Engineer: The target is the tRNA threonylcarbamoyladenosine biosynthesis protein TsaE from Betaproteobacteria: MHHTPAVSPAAILGSRLLHWADEDACAAFASQLAATLTWAGAQPDAYIELHGPLGAGKTTFVRHLLRALGVQGRVKSPTYTVMENYALPRGGIAAHFDFYRFTDPREWADAGFREVFAAPGLKLAEWPEHAAAVLPVADLRLHITPEADDSRTLRLEAGTSRGLTLL

The starting minibinder is: PTRAENENELREAQTLLRTNRGLLANQQRRAAAGKNTRLIRHLMSSHREQIAETEREIAEVRRRLAAQ

Predicted starting complex, target first:
Amino acid sequence: MHHTPAVSPAAILGSRLLHWADEDACAAFASQLAATLTWAGAQPDAYIELHGPLGAGKTTFVRHLLRALGVQGRVKSPTYTVMENYALPRGGIAAHFDFYRFTDPREWADAGFREVFAAPGLKLAEWPEHAAAVLPVADLRLHITPEADDSRTLRLEAGTSRGLTLL
Amino acid sequence: PTRAENENELREAQTLLRTNRGLLANQQRRAAAGKNTRLIRHLMSSHREQIAETEREIAEVRRRLAAQ
């Protein structure tokens, strides 16, 4: 009877293991995901988390995804600004967050991010673990692991029914 | 770009402008309510820059439409 409460991990409704040999593979995956997000003329509406160490390719992936969704112009890294917005060609907004510098959950509420995440649209978050206590359940979590040969191993986890459609 | 492409670009820019103005106004209200943190000030600065960039894009697109 040494039963102690365990901290439950986030639910995983489905998962998929992938390998990106190079940046072209990353771009190809981003294009496939963009096609799924816009299937049947849909406006993209999902929350996607990007996990991985510095240099794993999180921002590079976001750039490829936004380009595949038709975003024109410069895609800026939000490491300093925390948040960058992009208009999507079919209407709607993609919001790209980087919580690397995020240290206090009260800052999330004070900044008004709850309203952003509650609204329809595409939300992409880098370093979500720094705001884990306040973030909603992600539809899809991408875990990017760099390998010694400069390739990437990806584990995709669906946290919701919507996330299952994105696998 | 065709006229249809310019009209779509204008619509996109107007949506982005409306969105970023809404975010800025919300952050201004929070700052005025005493939550004028470094993060809030940073976000206000960032959204002001994005608004100005989008206003310039709108002006450019309108100039192209007027020439067509």

Analyst: All structures and binding outcomes here are computed predictions, not measurements.

Engineer: Does Ser45Glu with Ser46Glu make the binder a weaker or stronger partner?

Analyst: Weaker, by prediction. In the binder's second helix, Ser45 has no steady contact, while Ser46 rests against target Thr81. With both glutamates, no reliable binding arrangement emerges. A long, charged side chain may fit poorly at 46.

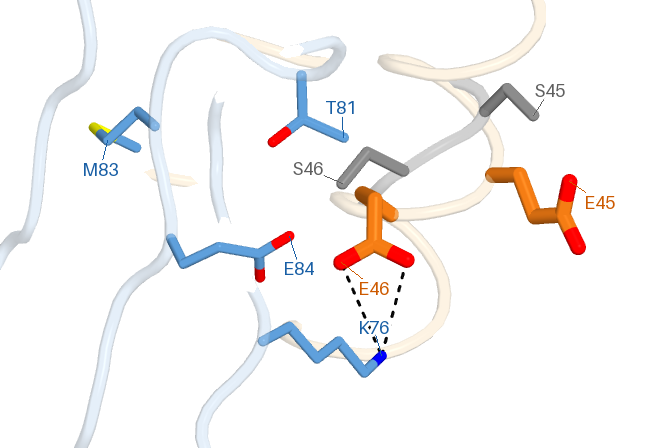
Ser46Glu and Ser45Glu near target Thr81 and Glu84, with old side chains gray, new ones orange and target residues blue. Throughout, dashed lines are the polar contacts of just the one model drawn; the text follows the consensus of the predictions, so the two can differ.

Engineer: Do Leu23Arg and Asn26Leu, in the first helix, strengthen or weaken the complex?

Analyst: They are predicted to weaken it. The parent, still the starting design, sets Leu23 against target Met83 and makes no steady use of Asn26. The variant cannot be placed confidently, perhaps because a charge replaces a hydrophobic contact.

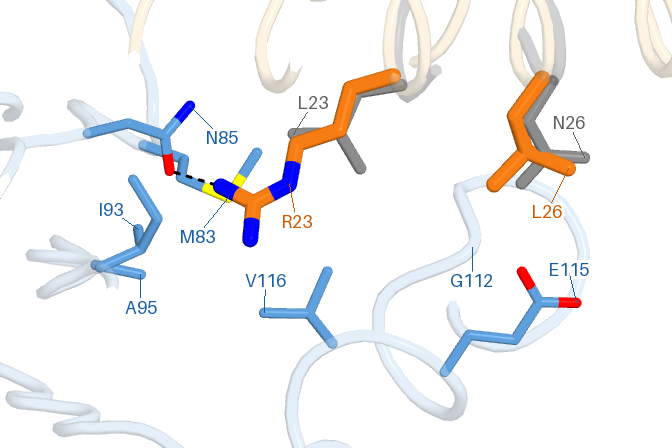
Leu23Arg and Asn26Leu near target Met83, Ile93 and Val116.

Engineer: Would Thr19Glu with Arg30Gly, also in that helix, strengthen the grip?

Analyst: No, predicted binding stays roughly level, so the parent stands. Glu19 touches target Ile93 as threonine did. Glycine gives up Arg30's hydrogen bonds to the backbone of target Ala109 and Asp110, but binder Thr37 gains one to target Glu107, possibly compensating.

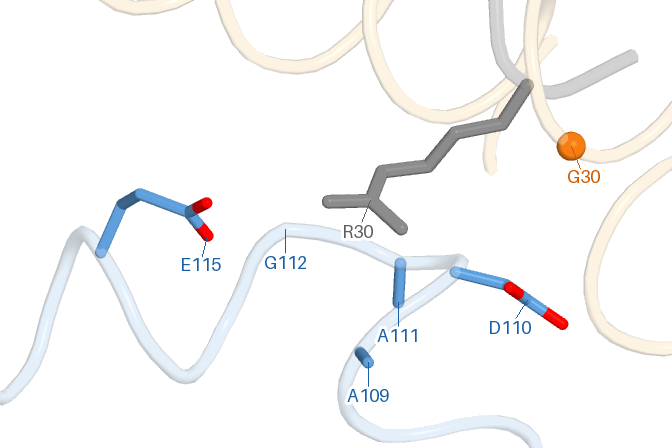
Arg30Gly beside target Ala109 and Asp110.

Engineer: Would you expect Leu39Arg and His47Asn, in the second helix, to destabilise the complex?

Analyst: Yes, it is likely destabilised. Leu39 lies against target Val82 and Glu107, while His47 only grazes target Met83 and Asn85. The variant has no dependable placement. Arginine could in principle pair with Glu107, but hydrophobic contact may matter more here.

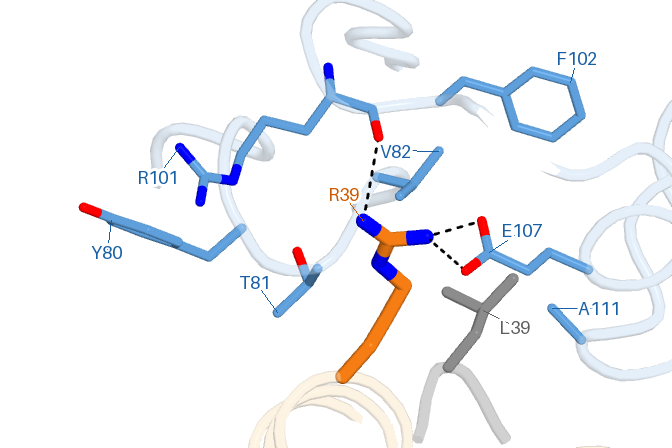
Leu39Arg among target Val82, Phe102 and Glu107.

Engineer: Is Arg38Lys with His47Phe something I'd regret ordering?

Analyst: No, predicted binding improves greatly, and this design becomes the parent. Arg38 had no steady contact, and lysine merely brushes target Phe102 and Glu107. Phe47 settles against target Met83, which histidine hardly reached. An aromatic ring suits methionine, making Phe47 the likelier contributor, though neither change appears alone.

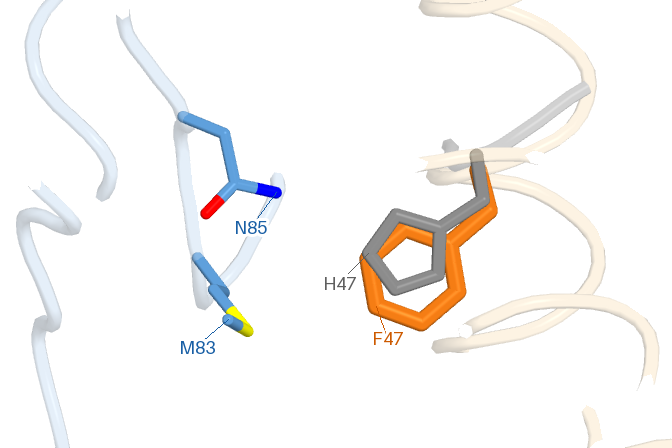
His47Phe beside target Met83 and Asn85.

Engineer: Any binding benefit from Lys38Glu with Ser46Ala?

Analyst: None; they are a large predicted liability. Ala46 still touches target Thr81 but lacks the hydroxyl that bonds to its backbone in the parent. Glu38 loses lysine's faint contacts, and target Glu107 may repel it.

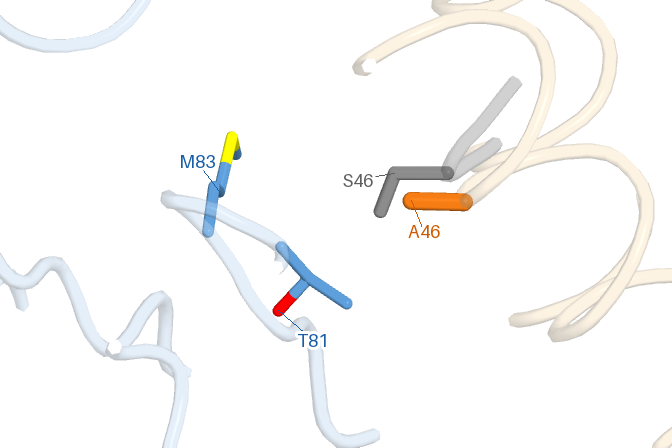
Ser46Ala beside target Thr81 and Met83.

Engineer: Is the Leu39Gln, Ile40Val variant a weaker or stronger partner?

Analyst: Much weaker, the prediction suggests. In the parent, Leu39 nestles among target Phe102, Glu107, Trp108 and Ala111, and Ile40 also meets Ala111. The variant's position becomes uncertain. A polar amide and a shorter neighbour probably cover this largely hydrophobic patch poorly.

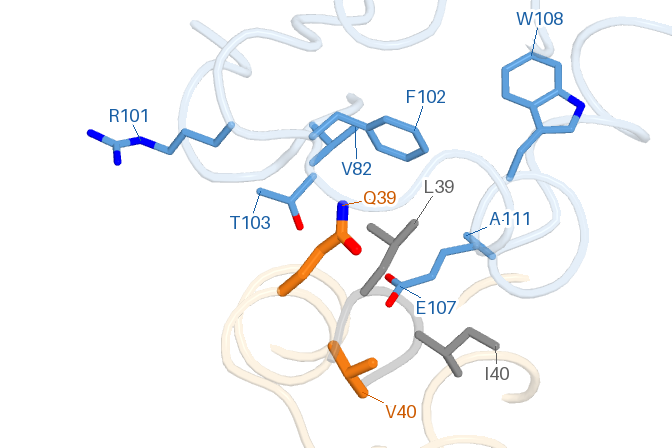
Leu39Gln and Ile40Val near target Phe102, Trp108 and Ala111.

Engineer: Do Leu16Trp and Arg30Leu, in the first helix, strengthen or weaken the complex?

Analyst: They weaken it sharply in the prediction. Leu16 lies along the target strand at Asn85 and Tyr86, and Arg30 bonds to target Asp110's backbone. No convincing complex results. Since an earlier design tolerated glycine at 30, tryptophan's bulk is a reasonable suspect.

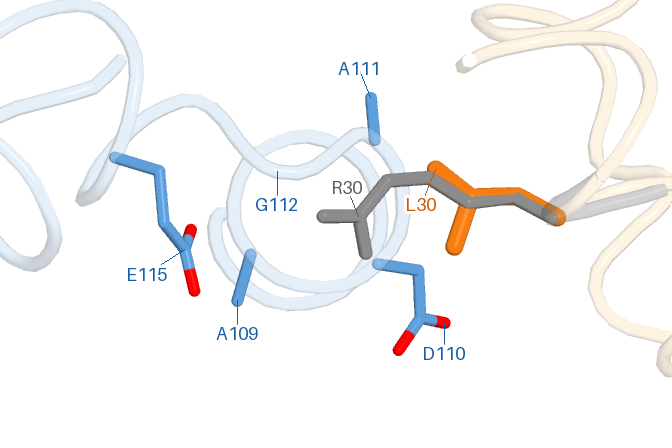
Arg30Leu, overlaid on the parent's pose, near target Asp110 and Ala111.

Engineer: Would Ser46Ile with Glu53Ser, in the second helix, strengthen the grip?

Analyst: No, the modelled grip is far weaker. Ile46 touches target Tyr80 as well as Thr81, but cannot make serine's hydrogen bond. Ser53 forfeits glutamate's salt bridge to target Lys76, and binder Lys35 loses its own to target Asp110. The added contact apparently cannot repay those losses.

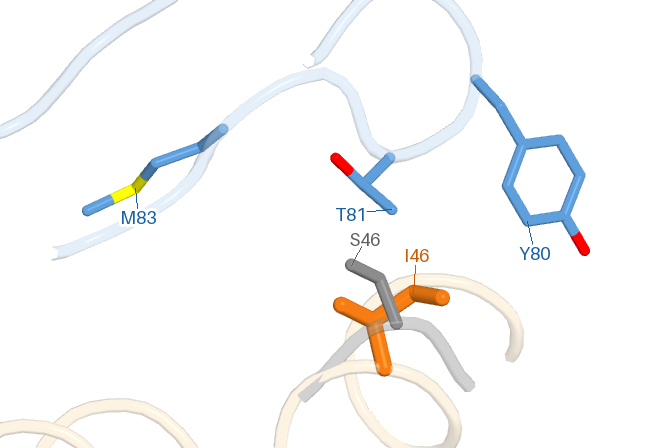
Ser46Ile beside target Tyr80 and Thr81.

Engineer: Would you expect Glu12Lys and Leu39Asn to destabilise the complex?

Analyst: Yes, it is likely severely destabilised. Glu12, in the first helix, rests on target Ala87, and Leu39 fills the patch by target Phe102 and Trp108. The variant finds no trustworthy fit. As with arginine and glutamine, polarity at 39 is a plausible cause, though each comes with another change.

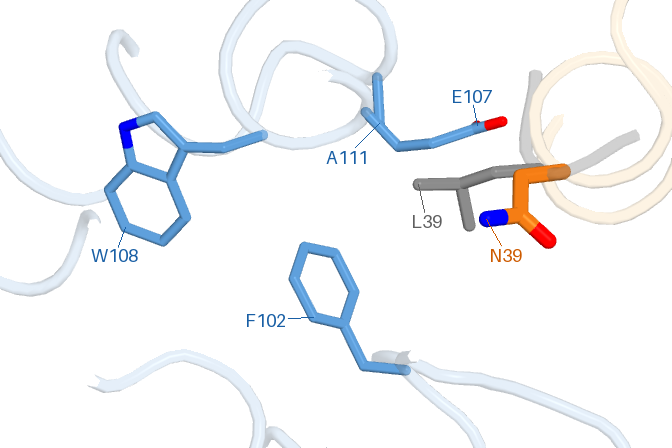
Leu39Asn among target Phe102, Glu107, Trp108 and Ala111.

Engineer: Would I regret ordering Leu16Val with Lys35Glu?

Analyst: Probably; predicted binding gets much worse. Lys35, in the loop between the binder's helices, forms a salt bridge with target Asp110; glutamate, sharing aspartate's charge, loses contact. Val16 keeps target Asn85 but exchanges Tyr86 for Ala87 and Ile93. The whole binder shifts, and its Arg30 lets go of target Asp110.

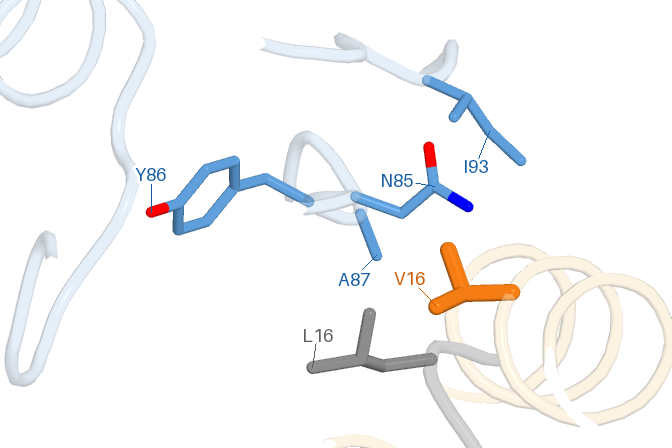
Leu16Val near target Asn85, Tyr86, Ala87 and Ile93.

Engineer: Any binding benefit from Arg11Thr with Leu43Val?

Analyst: None; a heavy penalty is predicted. Arg11, in the first helix, only skims target Pro89, whereas Leu43, in the second, reaches target Val82 and Phe113. The variant cannot be positioned reliably. Valine may be too short to span that pair, and it favors helices less.

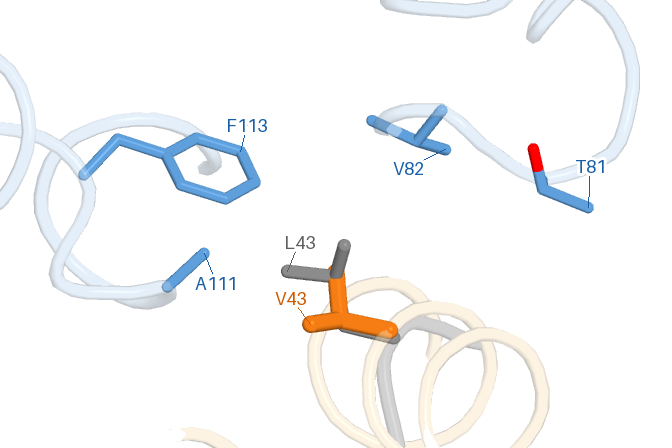
Leu43Val near target Val82 and Phe113.

Engineer: Does Lys35Tyr with Glu49Gln make a weaker or stronger partner?

Analyst: A far weaker one, as modelled. Tyr35 still leans on target Asp110 but cannot form lysine's salt bridge. In the second helix, position 49 trades a slight touch on target Tyr80 for one on Lys76. The lost charge pair may matter, but these contacts hardly explain so large a drop.

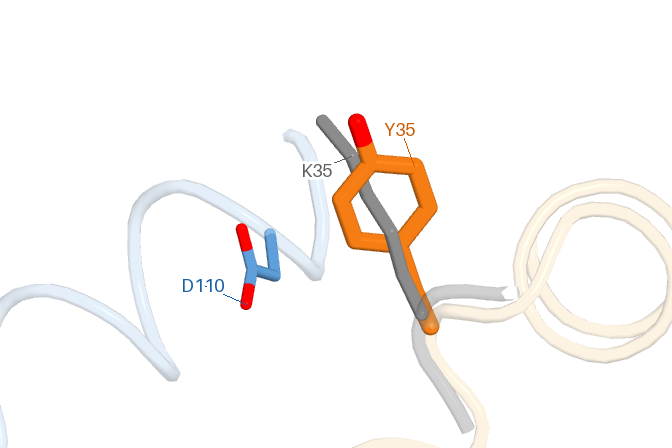
Lys35Tyr beside target Asp110.

Engineer: Do Arg30Glu and His42Thr strengthen or weaken the complex?

Analyst: They weaken the predicted complex greatly. Glu30 replaces arginine's hydrogen bond with a negative charge near target Asp110. His42, in the second helix, bonds to target Tyr80's backbone and sits against Tyr80 and Phe102; the shorter threonine only grazes that loop around Tyr80. Repulsion and lost contact could both contribute.

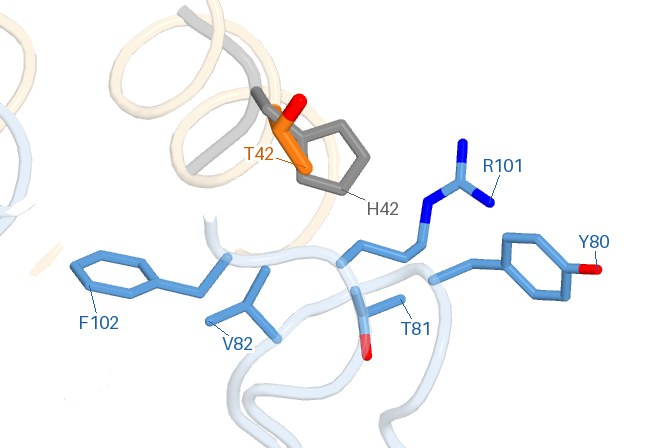
His42Thr near target Tyr80, Val82 and Phe102.

Engineer: Would Gln27Trp with Gln50His strengthen the grip?

Analyst: Yes, predicted binding strengthens, and both changes carry forward. Trp27, in the first helix, keeps glutamine's hydrogen bond to target Ala111's backbone and adds contact with Ala111 and Phe113. In the second helix, Gln50 bonded to target Met83's backbone; His50 instead bonds to target Glu84 and rests on Thr81. Both rings seem to combine packing with hydrogen bonding, so the credit cannot be divided.

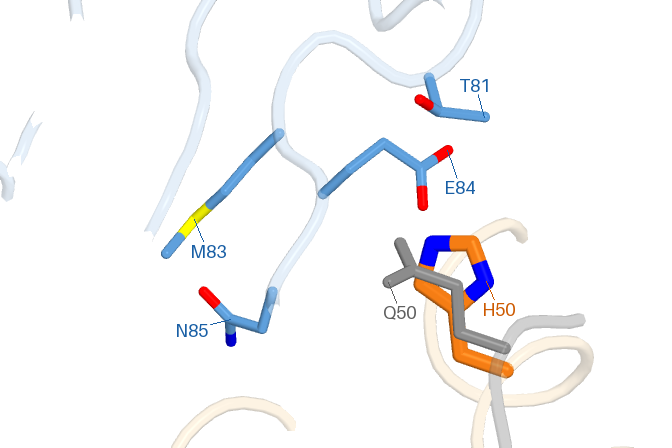
Gln50His near target Thr81, Met83 and Glu84.

Engineer: Would you expect Glu12Phe and Asn20Ser, in the first helix, to destabilise the complex?

Analyst: Yes, it is likely much less stable. Position 12 moves from target Ala87 to Pro89, while Ser20 keeps asparagine's hydrogen bond to target Asn85. Farther away, binder Leu39 loses target Phe102 and Trp108, and binder His42 also loses Phe102. That may explain the drop better than the local contacts do.

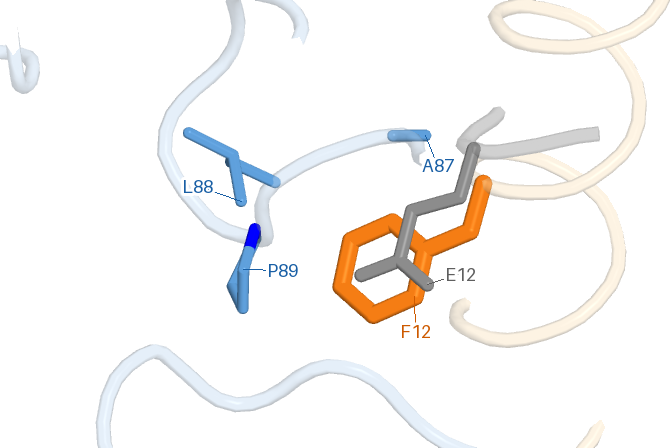
Glu12Phe near target Ala87, Leu88 and Pro89.

Engineer: Which design is best overall?

Analyst: The one carrying Arg38Lys, His47Phe, Gln27Trp and Gln50His. It has a confidently modelled interface and is predicted to bind far better than the start: PTRAENENELREAQTLLRTNRGLLANWQRRAAAGKNTKLIRHLMSSFREHIAETEREIAEVRRRLAAQ

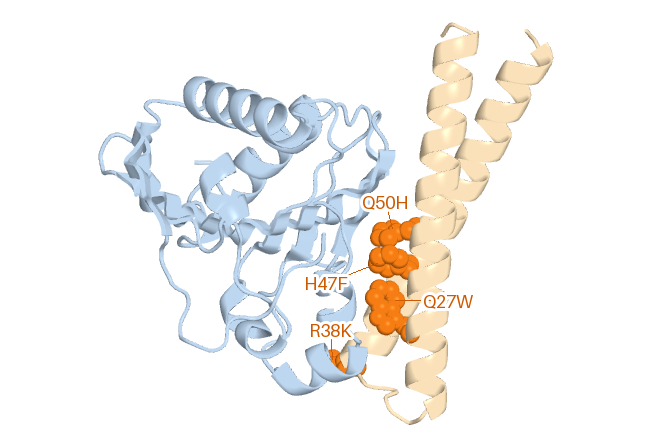
The final complex, with the target pale blue, the binder pale orange and side chains that differ from the start as orange spheres.

Engineer: What does this target want from a binder?

Analyst: Changes come in pairs, so single-position preferences are inferences. The predictions favor a hydrophobic centre: binder Leu39 by target Phe102 and Trp108, Leu43 by Val82 and Phe113, Phe47 on Met83, and Trp27 over Ala111 and Phe113. Leucine's size seems to suit binder position 16, along the target strand.

Around that centre, they favor polar binder residues: His42 at target Tyr80, a small Ser46 at Thr81, His50 at Glu84 and Glu53 at Lys76. Binder Lys35 and Arg30 suit the acidic stretch around target Asp110, though Arg30 may be dispensable.

They disfavor polar residues at binder positions 23 and 39, shorter ones at 42 and 43, larger ones at 46, and negative charges at 30, 35 and 38, near the target's Glu107 and Asp110.